The surface this nanobody covers on its target, a HeH/LEM domain from Streptococcus, is a patchwork. An exposed strand runs beside a cluster of aromatic side chains and a helix bearing lysines, with acidic residues around the margins.

Target sequence: MNKYRSTVDFTSRAEGVSCSEGQIVELDGAVANQINDKASEKFPDYAPFLELVERKKQTVADIKKALEEKGIDYPSKATKEELLALLVE

Starting nanobody: QWQLVESGGGLVQAGGSLRLSCTASGFTASEYHNAWYRQTAGNEREWVAFILRGGKTNYAKSVKGRFTISRDNAKNTVYLQMNSLKPEDTAVYYCATINLNLDEDNDYHWGQGTPVTVSS

Predicted structure:
């Protein structure tokens, strides 16, 4: 999960999120993007509702899972940097 | 019942000033986001300014530096101070109380509007 700062008091029931202005919340990037997309559509003058403060620290296991989901082969002993380079492609 | 009543509109010459008032009844305005919108005939309502529950303010580009939104909690009233008025500011001005609910309807509670005419 990433850390976000809320810019306004808002509620998004579909994601189960209710924030106060200035609150730090942890959300998946996809969930935060959904919230910001809805905010921009419905309340463009108040958007974005969430500002990224800190990105989730990726583990080697996380990167390997992402590569496997994309069907990208990788060496079993690849370094974190090597695995990240494959994911960017 | 929740009510918002605008007042202070009228006719003013370009370069002049007006202060609009929006008095809330049935609820406490400072517990919500408040805003001013304006509308000309045949157009959608245009956002002018907001004041968030926490006091943060923001303005449309066309009014920034000329208009000031504020709130008097003791009077349960939201103000719009309009300075250096231009003919382009001619509109009906609406006060709004806003809930920022992304998944529900009825996010705005509106007043009835107060007309402002700026003569050239």
């Amino acid at each position: 999960m990433n850390k976000y700062r809320s810019t306004v008091d808002f509620t998004s029931r579909a994601e189960g999120v209710s924030c106060s202005e200035g609150q730090i919340v942890e959300l998946d990037g996809a969930v935060a993007n959904q919230i910001n997309d809805k905010a921009s559509e419905k309340f463009p003058d108040y958007a974005p509702f969430l500002e990224l403060v800190e990105r989730k620290k990726q583990t080697v296991a996380d990167i390997k899972k992402a590569l496997e989901e994309k069907g990208i082969d990788y060496p079993s002993k690849a370094t974190k940097e090597e695995l990240l380079a494959l994911l960017v492609e | 019942q929740w009510q918002l009543v605008e007042s202070g509109g009228g006719l003013v010459q370009a370069g002049g000033s007006l202060r609009l008032s929006c008095t809330a009844s049935g609820f406490t305005a400072s517990e919500y986001h408040n805003a001013w919108y304006r509308q000309t005939a045949g157009n959608e309502r245009e956002w002018v300014a907001f004041i968030l529950r926490g006091g943060k303010t923001n303005y449309a580009k066309s009014v920034k530096g000329r208009f000031t939104i504020s709130r008097d909690n003791a009077k349960n009233t939201v103000y719009l101070q309009m300075n250096s008025l231009k003919p382009e500011d001619t509109a009906v001005y609406y006060c709004a109380t806003i809930n920022l609910n992304l998944d529900e309807d009825n996010d705005y509670h509106w007043g009835q509007g107060t007309p402002v005419t700026v003569s050239s």

Each step tests one or two substitutions against the parent sequence, meaning the best design so far. All structures and binding outcomes here are computed, not measured. Residues are numbered sequentially along each chain, with no antibody scheme, and belong to the binder unless marked as the target's.

## Step 1: Gly54→Arg

Problem: What does Gly54→Arg do to the binder's affinity for the target?

Solution: It raises predicted affinity greatly. Glycine at this CDR2 position only grazes target Glu21, whereas arginine rests against it and adds hydrogen bonds involving both backbones. A long, positive side chain plausibly suits this acidic margin. Arg54 joins the parent sequence.

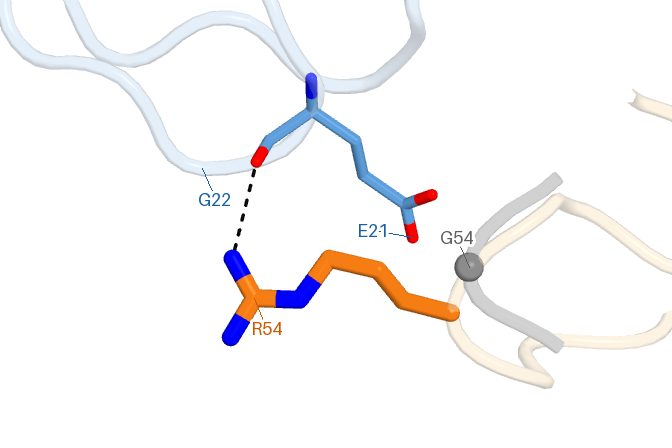
Gly54→Arg, with the old residue in gray, the new one in orange, and target Glu21 and Gly22 in blue. Each close-up shows one of several predicted models, with close polar atoms joined by dashes; some don't hold up in repeat predictions, and the text doesn't count them.

## Step 2: Lys56→Arg + Asp107→Asn

Problem: Could you tell me whether Lys56→Arg + Asp107→Asn improves affinity?

Solution: Yes, predicted affinity improves. Lys56 hardly reaches target Glu21, but arginine forms a salt bridge with it and hydrogen bonds to the backbone of target Thr7. In CDR3, Asn107 trades a salt bridge with target Lys42 for a hydrogen bond and stays against target Phe43. Either substitution could be responsible, and both carry forward.

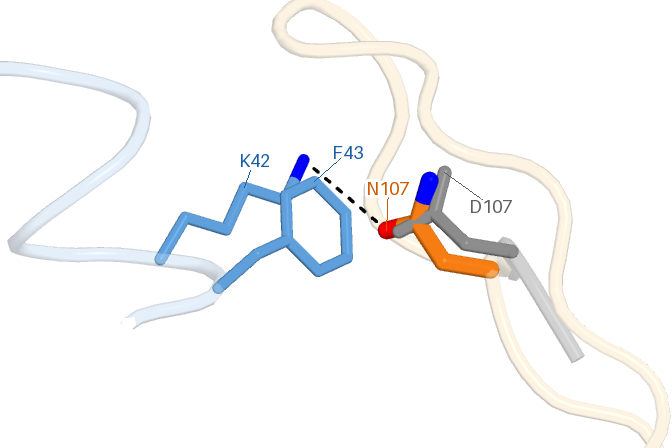
Asp107→Asn beside target Lys42 and Phe43.

## Step 3: His33→Val

Problem: True or false: relative to the parent sequence, His33→Val would favor binding.

Solution: False; modelled binding is about the same. This CDR1 histidine touches target Asp9 and hydrogen bonds to its backbone. Valine leans on target Tyr46 instead, apparently an even trade. The parent sequence stands.

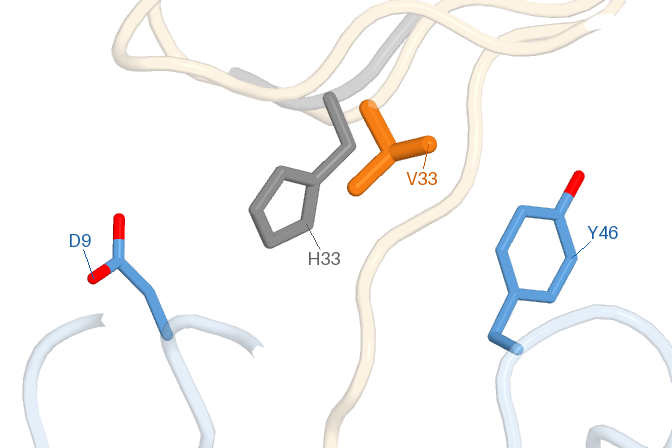
His33→Val near target Asp9 and Tyr46.

## Step 4: His33→Thr

Problem: If we make His33→Thr, do we lose affinity?

Solution: No, we are predicted to gain it. Threonine only brushes target Asp9 and Tyr46, so its own contacts do not explain the gain. Nearby, Arg53 adds a backbone hydrogen bond to target Asp9 as Arg54 lets go of that residue. Perhaps a small polar side chain accommodates CDR2 better than the similarly sized but nonpolar valine. Thr33 is kept.

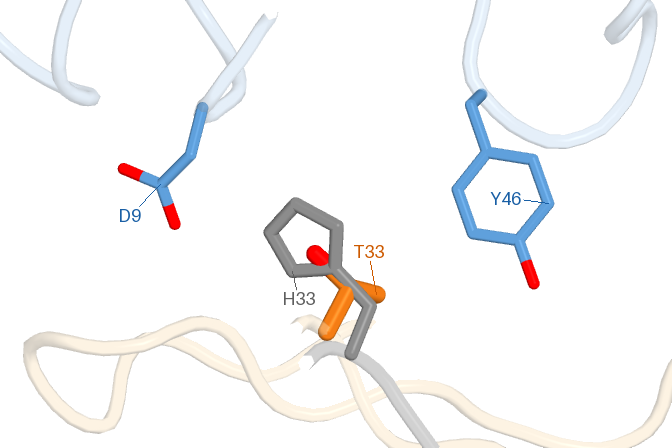
His33→Thr near target Asp9 and Tyr46.

## Step 5: Leu102→Gly + Asn107→Asp

Problem: Does Leu102→Gly + Asn107→Asp help or hurt?

Solution: It hurts predicted binding badly. Leu102 in CDR3 nestles among target Ser12, Ile35, Lys38, Ala39, Phe43 and Phe49, and pairs its backbone with target Thr11. Glycine gives up all of this, while Asp107 regains its salt bridge to target Lys42. The emptied pocket is the likelier cause, though the two effects are not separated. Neither substitution is kept.

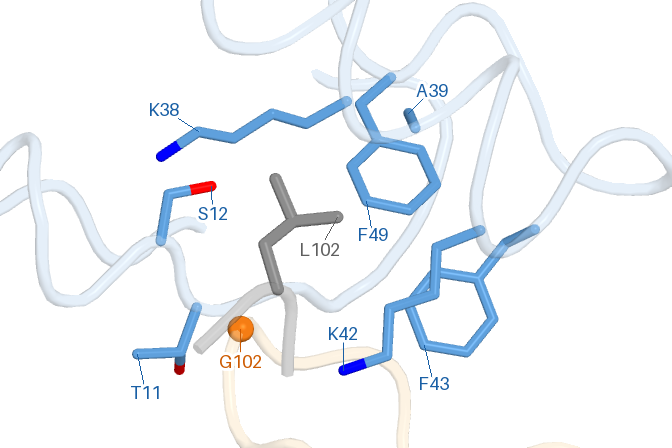
Leu102→Gly among target Thr11, Lys38, Ala39, Phe43 and Phe49.

## Step 6: Leu100→Phe + Glu104→His

Problem: Is Leu100→Phe + Glu104→His an improvement or a regression over the parent sequence?

Solution: Neither; computed binding is on par. Phe100 keeps leucine's contacts with target Val8, Phe10, Phe43, Tyr46 and Phe49, and also reaches target Asp9. Position 104 bonds to target Lys42 through its backbone, which histidine can equally supply. The parent sequence is unchanged.

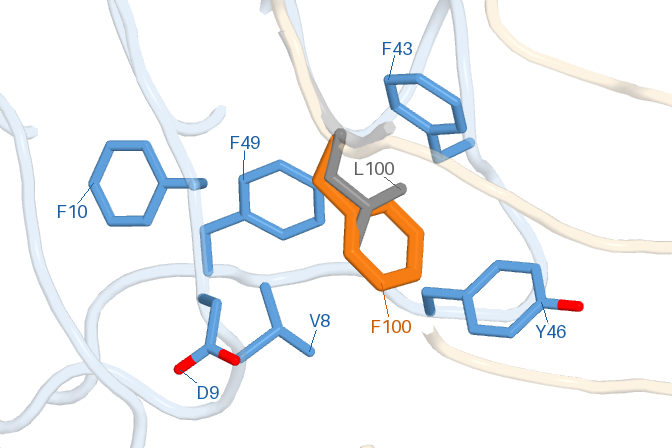
Leu100→Phe among target Val8, Phe10, Phe43, Tyr46 and Phe49.

## Step 7: Thr33→Lys + Arg54→His

Problem: What does Thr33→Lys + Arg54→His do to affinity?

Solution: It lowers predicted affinity sharply, and the pair is dropped. The variant cannot be placed reliably on the target, so its contacts are unknown. Lysine may crowd position 33, and the mostly neutral histidine is unlikely to replace Arg54's salt bridge to target Glu21, but both ideas are conjecture.

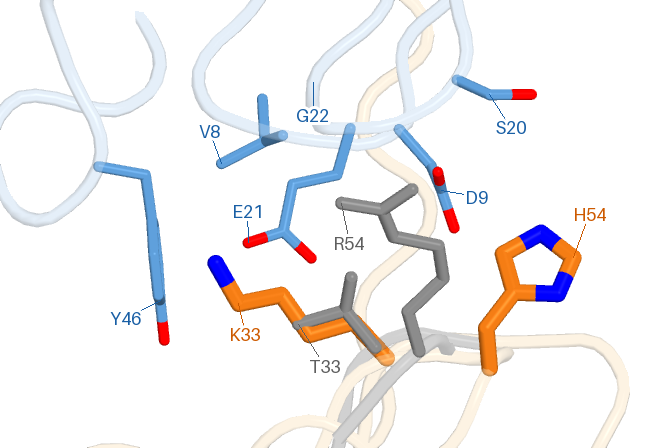
Thr33→Lys + Arg54→His with target Asp9, Glu21 and Tyr46.

## Step 8: Asn107→Trp

Problem: Can you say whether Asn107→Trp improves affinity?

Solution: No, predicted affinity drops. Tryptophan lies against target Lys42 and Phe43 but loses asparagine's hydrogen bond to the lysine. Its ring has no oxygen to accept that bond, which may outweigh the added surface. Asn107 stays.

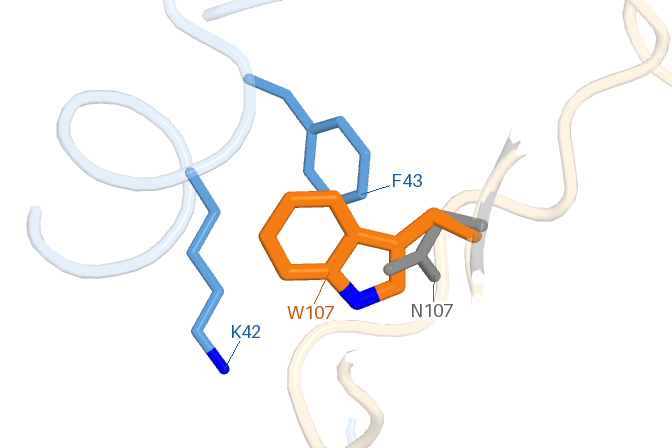
Asn107→Trp beside target Lys42 and Phe43.

## Step 9: Leu52→Phe

Problem: True or false: Leu52→Phe would favor binding.

Solution: False; it is expected to disfavor binding. Leu52 in CDR2 sits against target Val8 and Glu21. Phenylalanine keeps both and adds target Asp9, yet elsewhere Trp47 parts from target Asp45 and Tyr108 from target Phe43. The rigid ring may shift how the binder sits, and Leu52 remains.

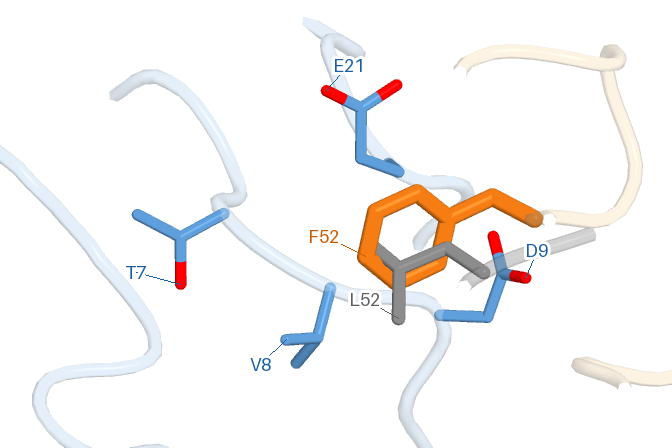
Leu52→Phe near target Val8, Asp9 and Glu21.

## Step 10: Glu31→Asp

Problem: If we make Glu31→Asp, do we lose affinity?

Solution: No, modelled affinity holds. Neither residue makes lasting contact with the target from this CDR1 position, so shortening the side chain while keeping its charge probably disturbs little. The parent sequence retains Glu31.

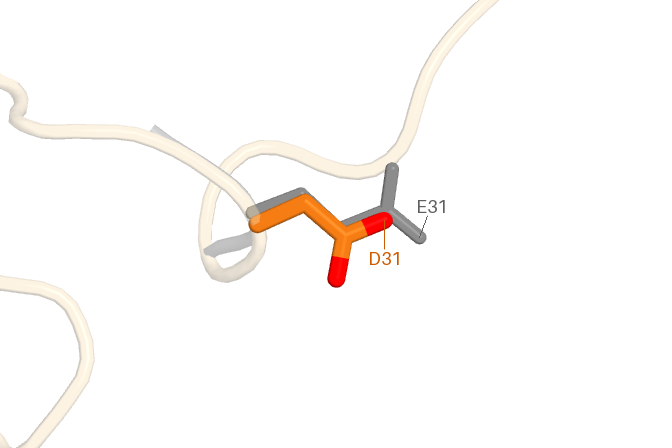
Glu31→Asp, with no target residue close enough to draw.

## Step 11: Asn107→Tyr

Problem: Does Asn107→Tyr help or hurt?

Solution: It hurts, with a large predicted loss. Asparagine engages target Lys42 and Phe43, while tyrosine finds no stable partner, and several polar contacts in CDR2 also disappear. Together with the tryptophan result, this suggests that the site prefers a compact polar residue. Tyrosine is set aside.

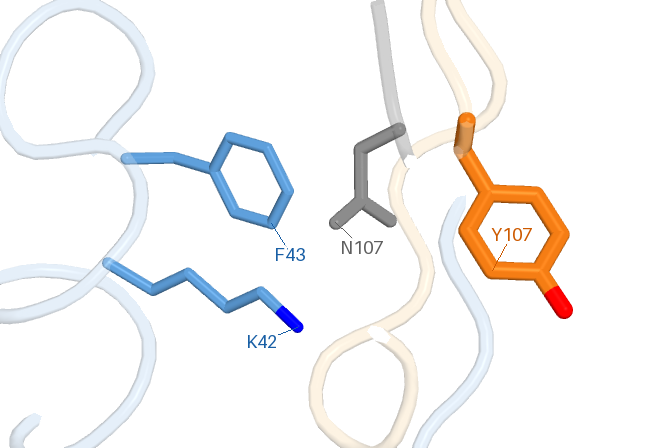
Asn107→Tyr with target Lys42 and Phe43.

## Step 12: Leu102→Trp + Asp103→Glu

Problem: In terms of binding, is Leu102→Trp + Asp103→Glu an improvement or a regression?

Solution: A large predicted regression. Tryptophan touches the same pocket as leucine but loses the backbone pairing with target Thr11. Glu103 gains a salt bridge to target Arg13 and gives up aspartate's bond to the backbone of target Ala14. An overfilled pocket is plausible, though either substitution could contribute. Both are discarded.

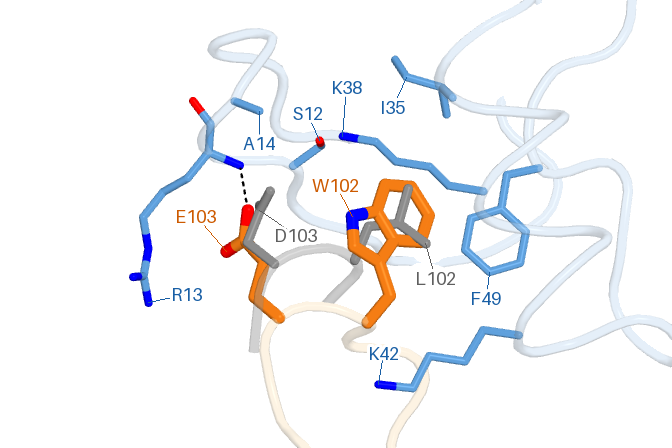
Leu102→Trp + Asp103→Glu among target Arg13, Ala14, Ile35, Lys38 and Phe49.

## Step 13: Phe50→Asp

Problem: What does Phe50→Asp do to affinity?

Solution: It lowers computed affinity. Phe50 in CDR2 rests on target Tyr46. Aspartate still touches that tyrosine and even hydrogen bonds to it, but one bond may not repay the cost of losing an aromatic partner and partly burying a charge. Phe50 stays.

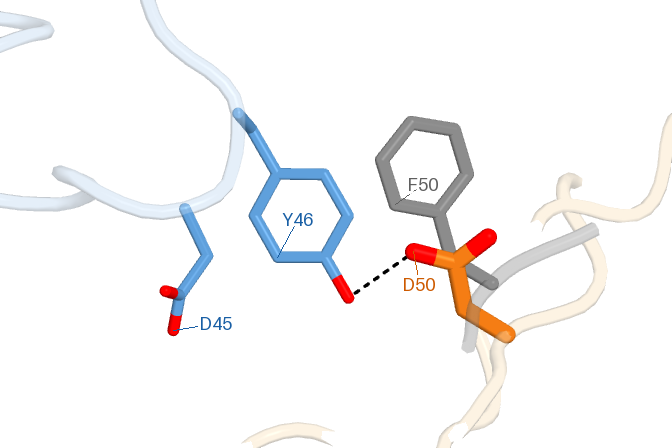
Phe50→Asp beside target Asp45 and Tyr46.

## Step 14: Arg53→Ser + Glu104→Asp

Problem: Could you tell me whether Arg53→Ser + Glu104→Asp improves affinity?

Solution: No, predicted affinity falls. Arg53 lies along target Asp9, forms a salt bridge with it and hydrogen bonds to target Ser20. Serine manages only a hydrogen bond to the aspartate. Asp104 adds a salt bridge to target Arg13, so the lost arginine is the likelier cause, although it is not tested alone. Neither carries forward.

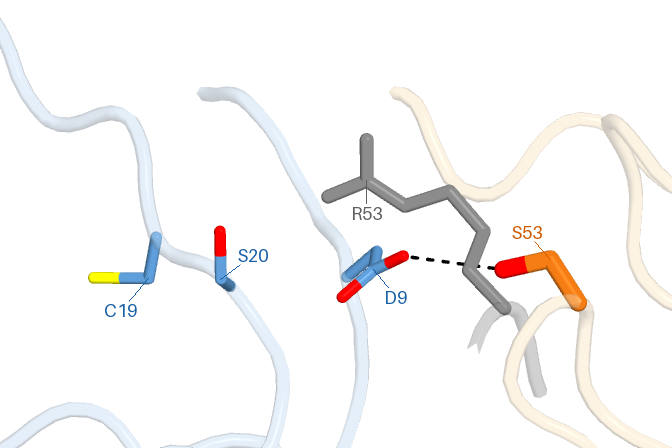
Arg53→Ser near target Asp9, Cys19 and Ser20.

## Step 15: Asp103→Trp

Problem: True or false: relative to the parent sequence, Asp103→Trp would favor binding.

Solution: False; predicted binding is essentially unaffected. Aspartate bonds to the backbone of target Arg13 and Ala14 but sits near the like charge of target Glu15. Tryptophan instead hydrogen bonds to target Ser12 and Glu15 and leans on target Lys38. The gains and losses seem to cancel, and Asp103 remains.

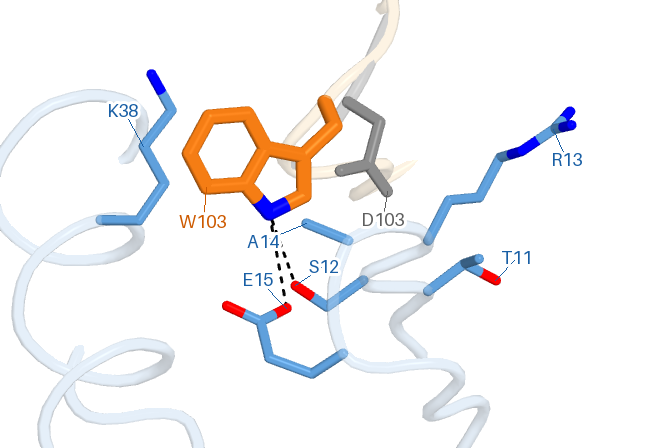
Asp103→Trp among target Ser12, Arg13, Ala14, Glu15 and Lys38.

## Step 16: Leu100→Gly

Problem: If we make Leu100→Gly, do we lose affinity?

Solution: Yes, predicted affinity falls steeply. Glycine preserves the backbone pairing with target Thr11 but abandons target Val8, Phe10, Phe43, Tyr46 and Phe49. Since the variant carrying phenylalanine here holds its ground, hydrophobic bulk appears to be what matters. Leu100 is retained.

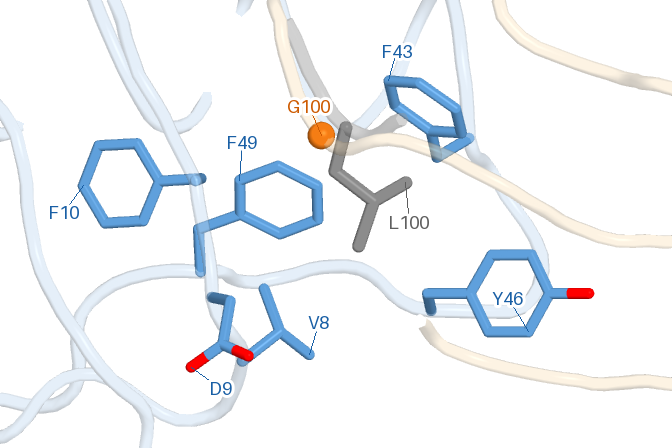
Leu100→Gly among target Val8, Phe10, Phe43, Tyr46 and Phe49.

## Step 17: Leu52→Trp

Problem: Does Leu52→Trp help or hurt?

Solution: It hurts modelled binding severely and is not kept. Like phenylalanine, tryptophan adds target Asp9 to leucine's contacts while Trp47 loses target Asp45. This time Arg54 also loses its packing and salt bridge with target Glu21, suggesting that the larger ring displaces useful neighbors.

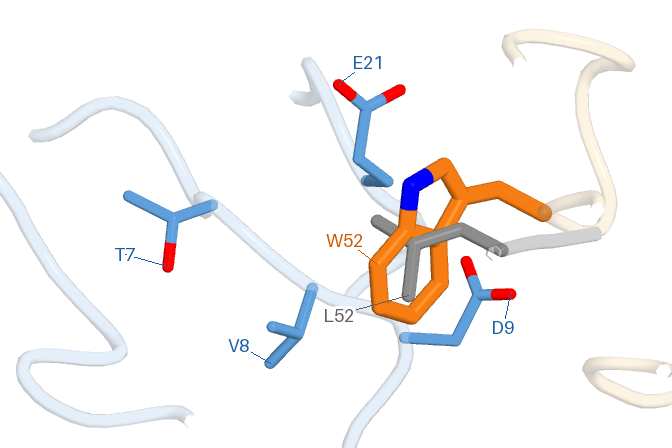
Leu52→Trp near target Val8, Asp9 and Glu21.

## Step 18: Leu52→His

Problem: Is Leu52→His an improvement or a regression over the parent sequence?

Solution: A predicted regression. Histidine holds on to target Val8 but not Glu21, and Arg53 loses hydrogen bonds to target Asp9 and Ser20. Three different rings now fare worse here, so leucine's branched, nonpolar shape probably fits best among them. It stays.

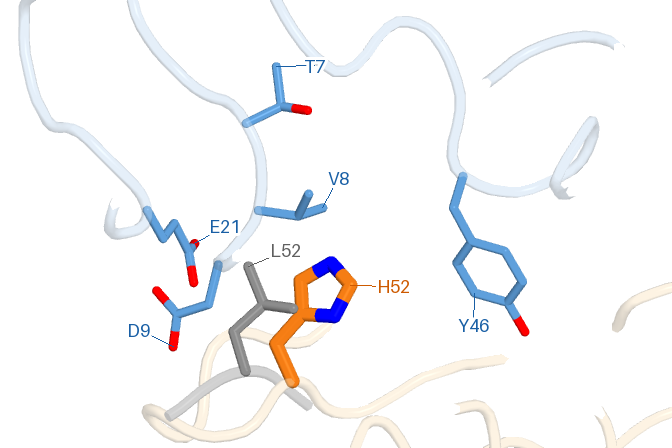
Leu52→His near target Val8, Asp9, Glu21 and Tyr46.

## Step 19: Arg56→His

Problem: What does Arg56→His do to affinity?

Solution: Nothing meaningful; predicted affinity holds steady. In the current parent sequence, Arg56 simply rests against target Glu21, without the salt bridge of step 2. Histidine makes only glancing contact, but there is apparently little to lose. Arg56 remains.

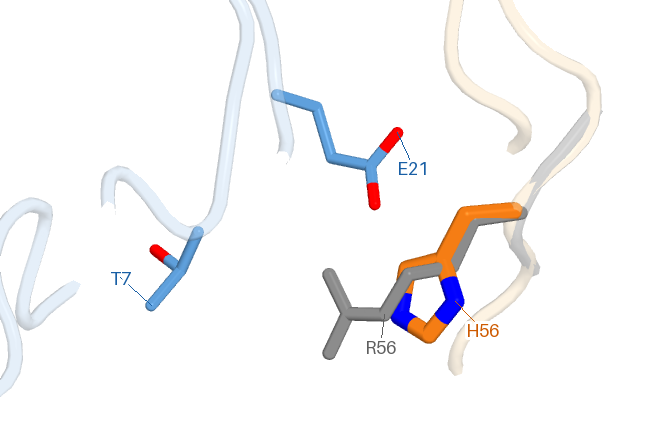
Arg56→His near target Thr7 and Glu21.

## The resulting design

The best design carries His33→Thr + Gly54→Arg + Lys56→Arg + Asp107→Asn. It is predicted to bind far better than the start, with a confidently modelled interface.

Final sequence: QWQLVESGGGLVQAGGSLRLSCTASGFTASEYTNAWYRQTAGNEREWVAFILRRGRTNYAKSVKGRFTISRDNAKNTVYLQMNSLKPEDTAVYYCATINLNLDEDNNYHWGQGTPVTVSS

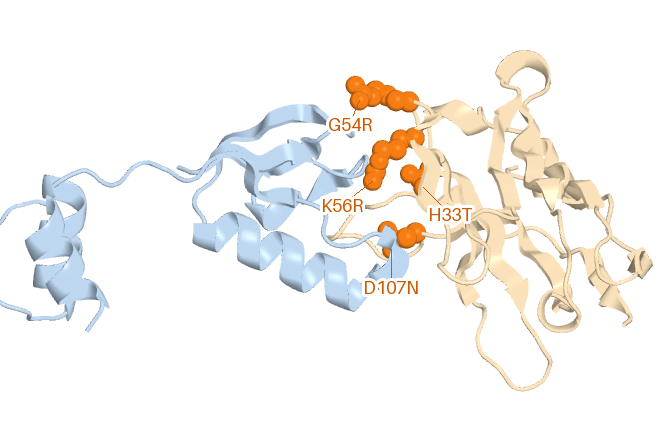
The final complex, with the target in pale blue, the binder in pale orange and the side chains that differ from the start as orange spheres.

## What this target wants

The predictions favor two hydrophobic anchors in CDR3, both pairing their backbones with target Thr11. Position 100 covers the target's aromatic cluster with leucine, and phenylalanine seems acceptable. Position 102 appears to want leucine in the pocket beside the helix, though its glycine and tryptophan variants each carry a second substitution.

In CDR2, they favor arginines at 53 and 54 facing target Asp9 and Glu21, leucine at 52 against target Val8, and phenylalanine at 50 on target Tyr46. Small polar residues do best at 33 and at 107, where asparagine bonds to target Lys42. Positions 31, 56, 103 and 104 each tolerate at least one alternative.

The predictions argue against stripping the anchors to glycine, putting an acid at 50, or placing aromatic rings at 52 or 107. A larger side chain can touch more of this target and still be predicted to bind worse.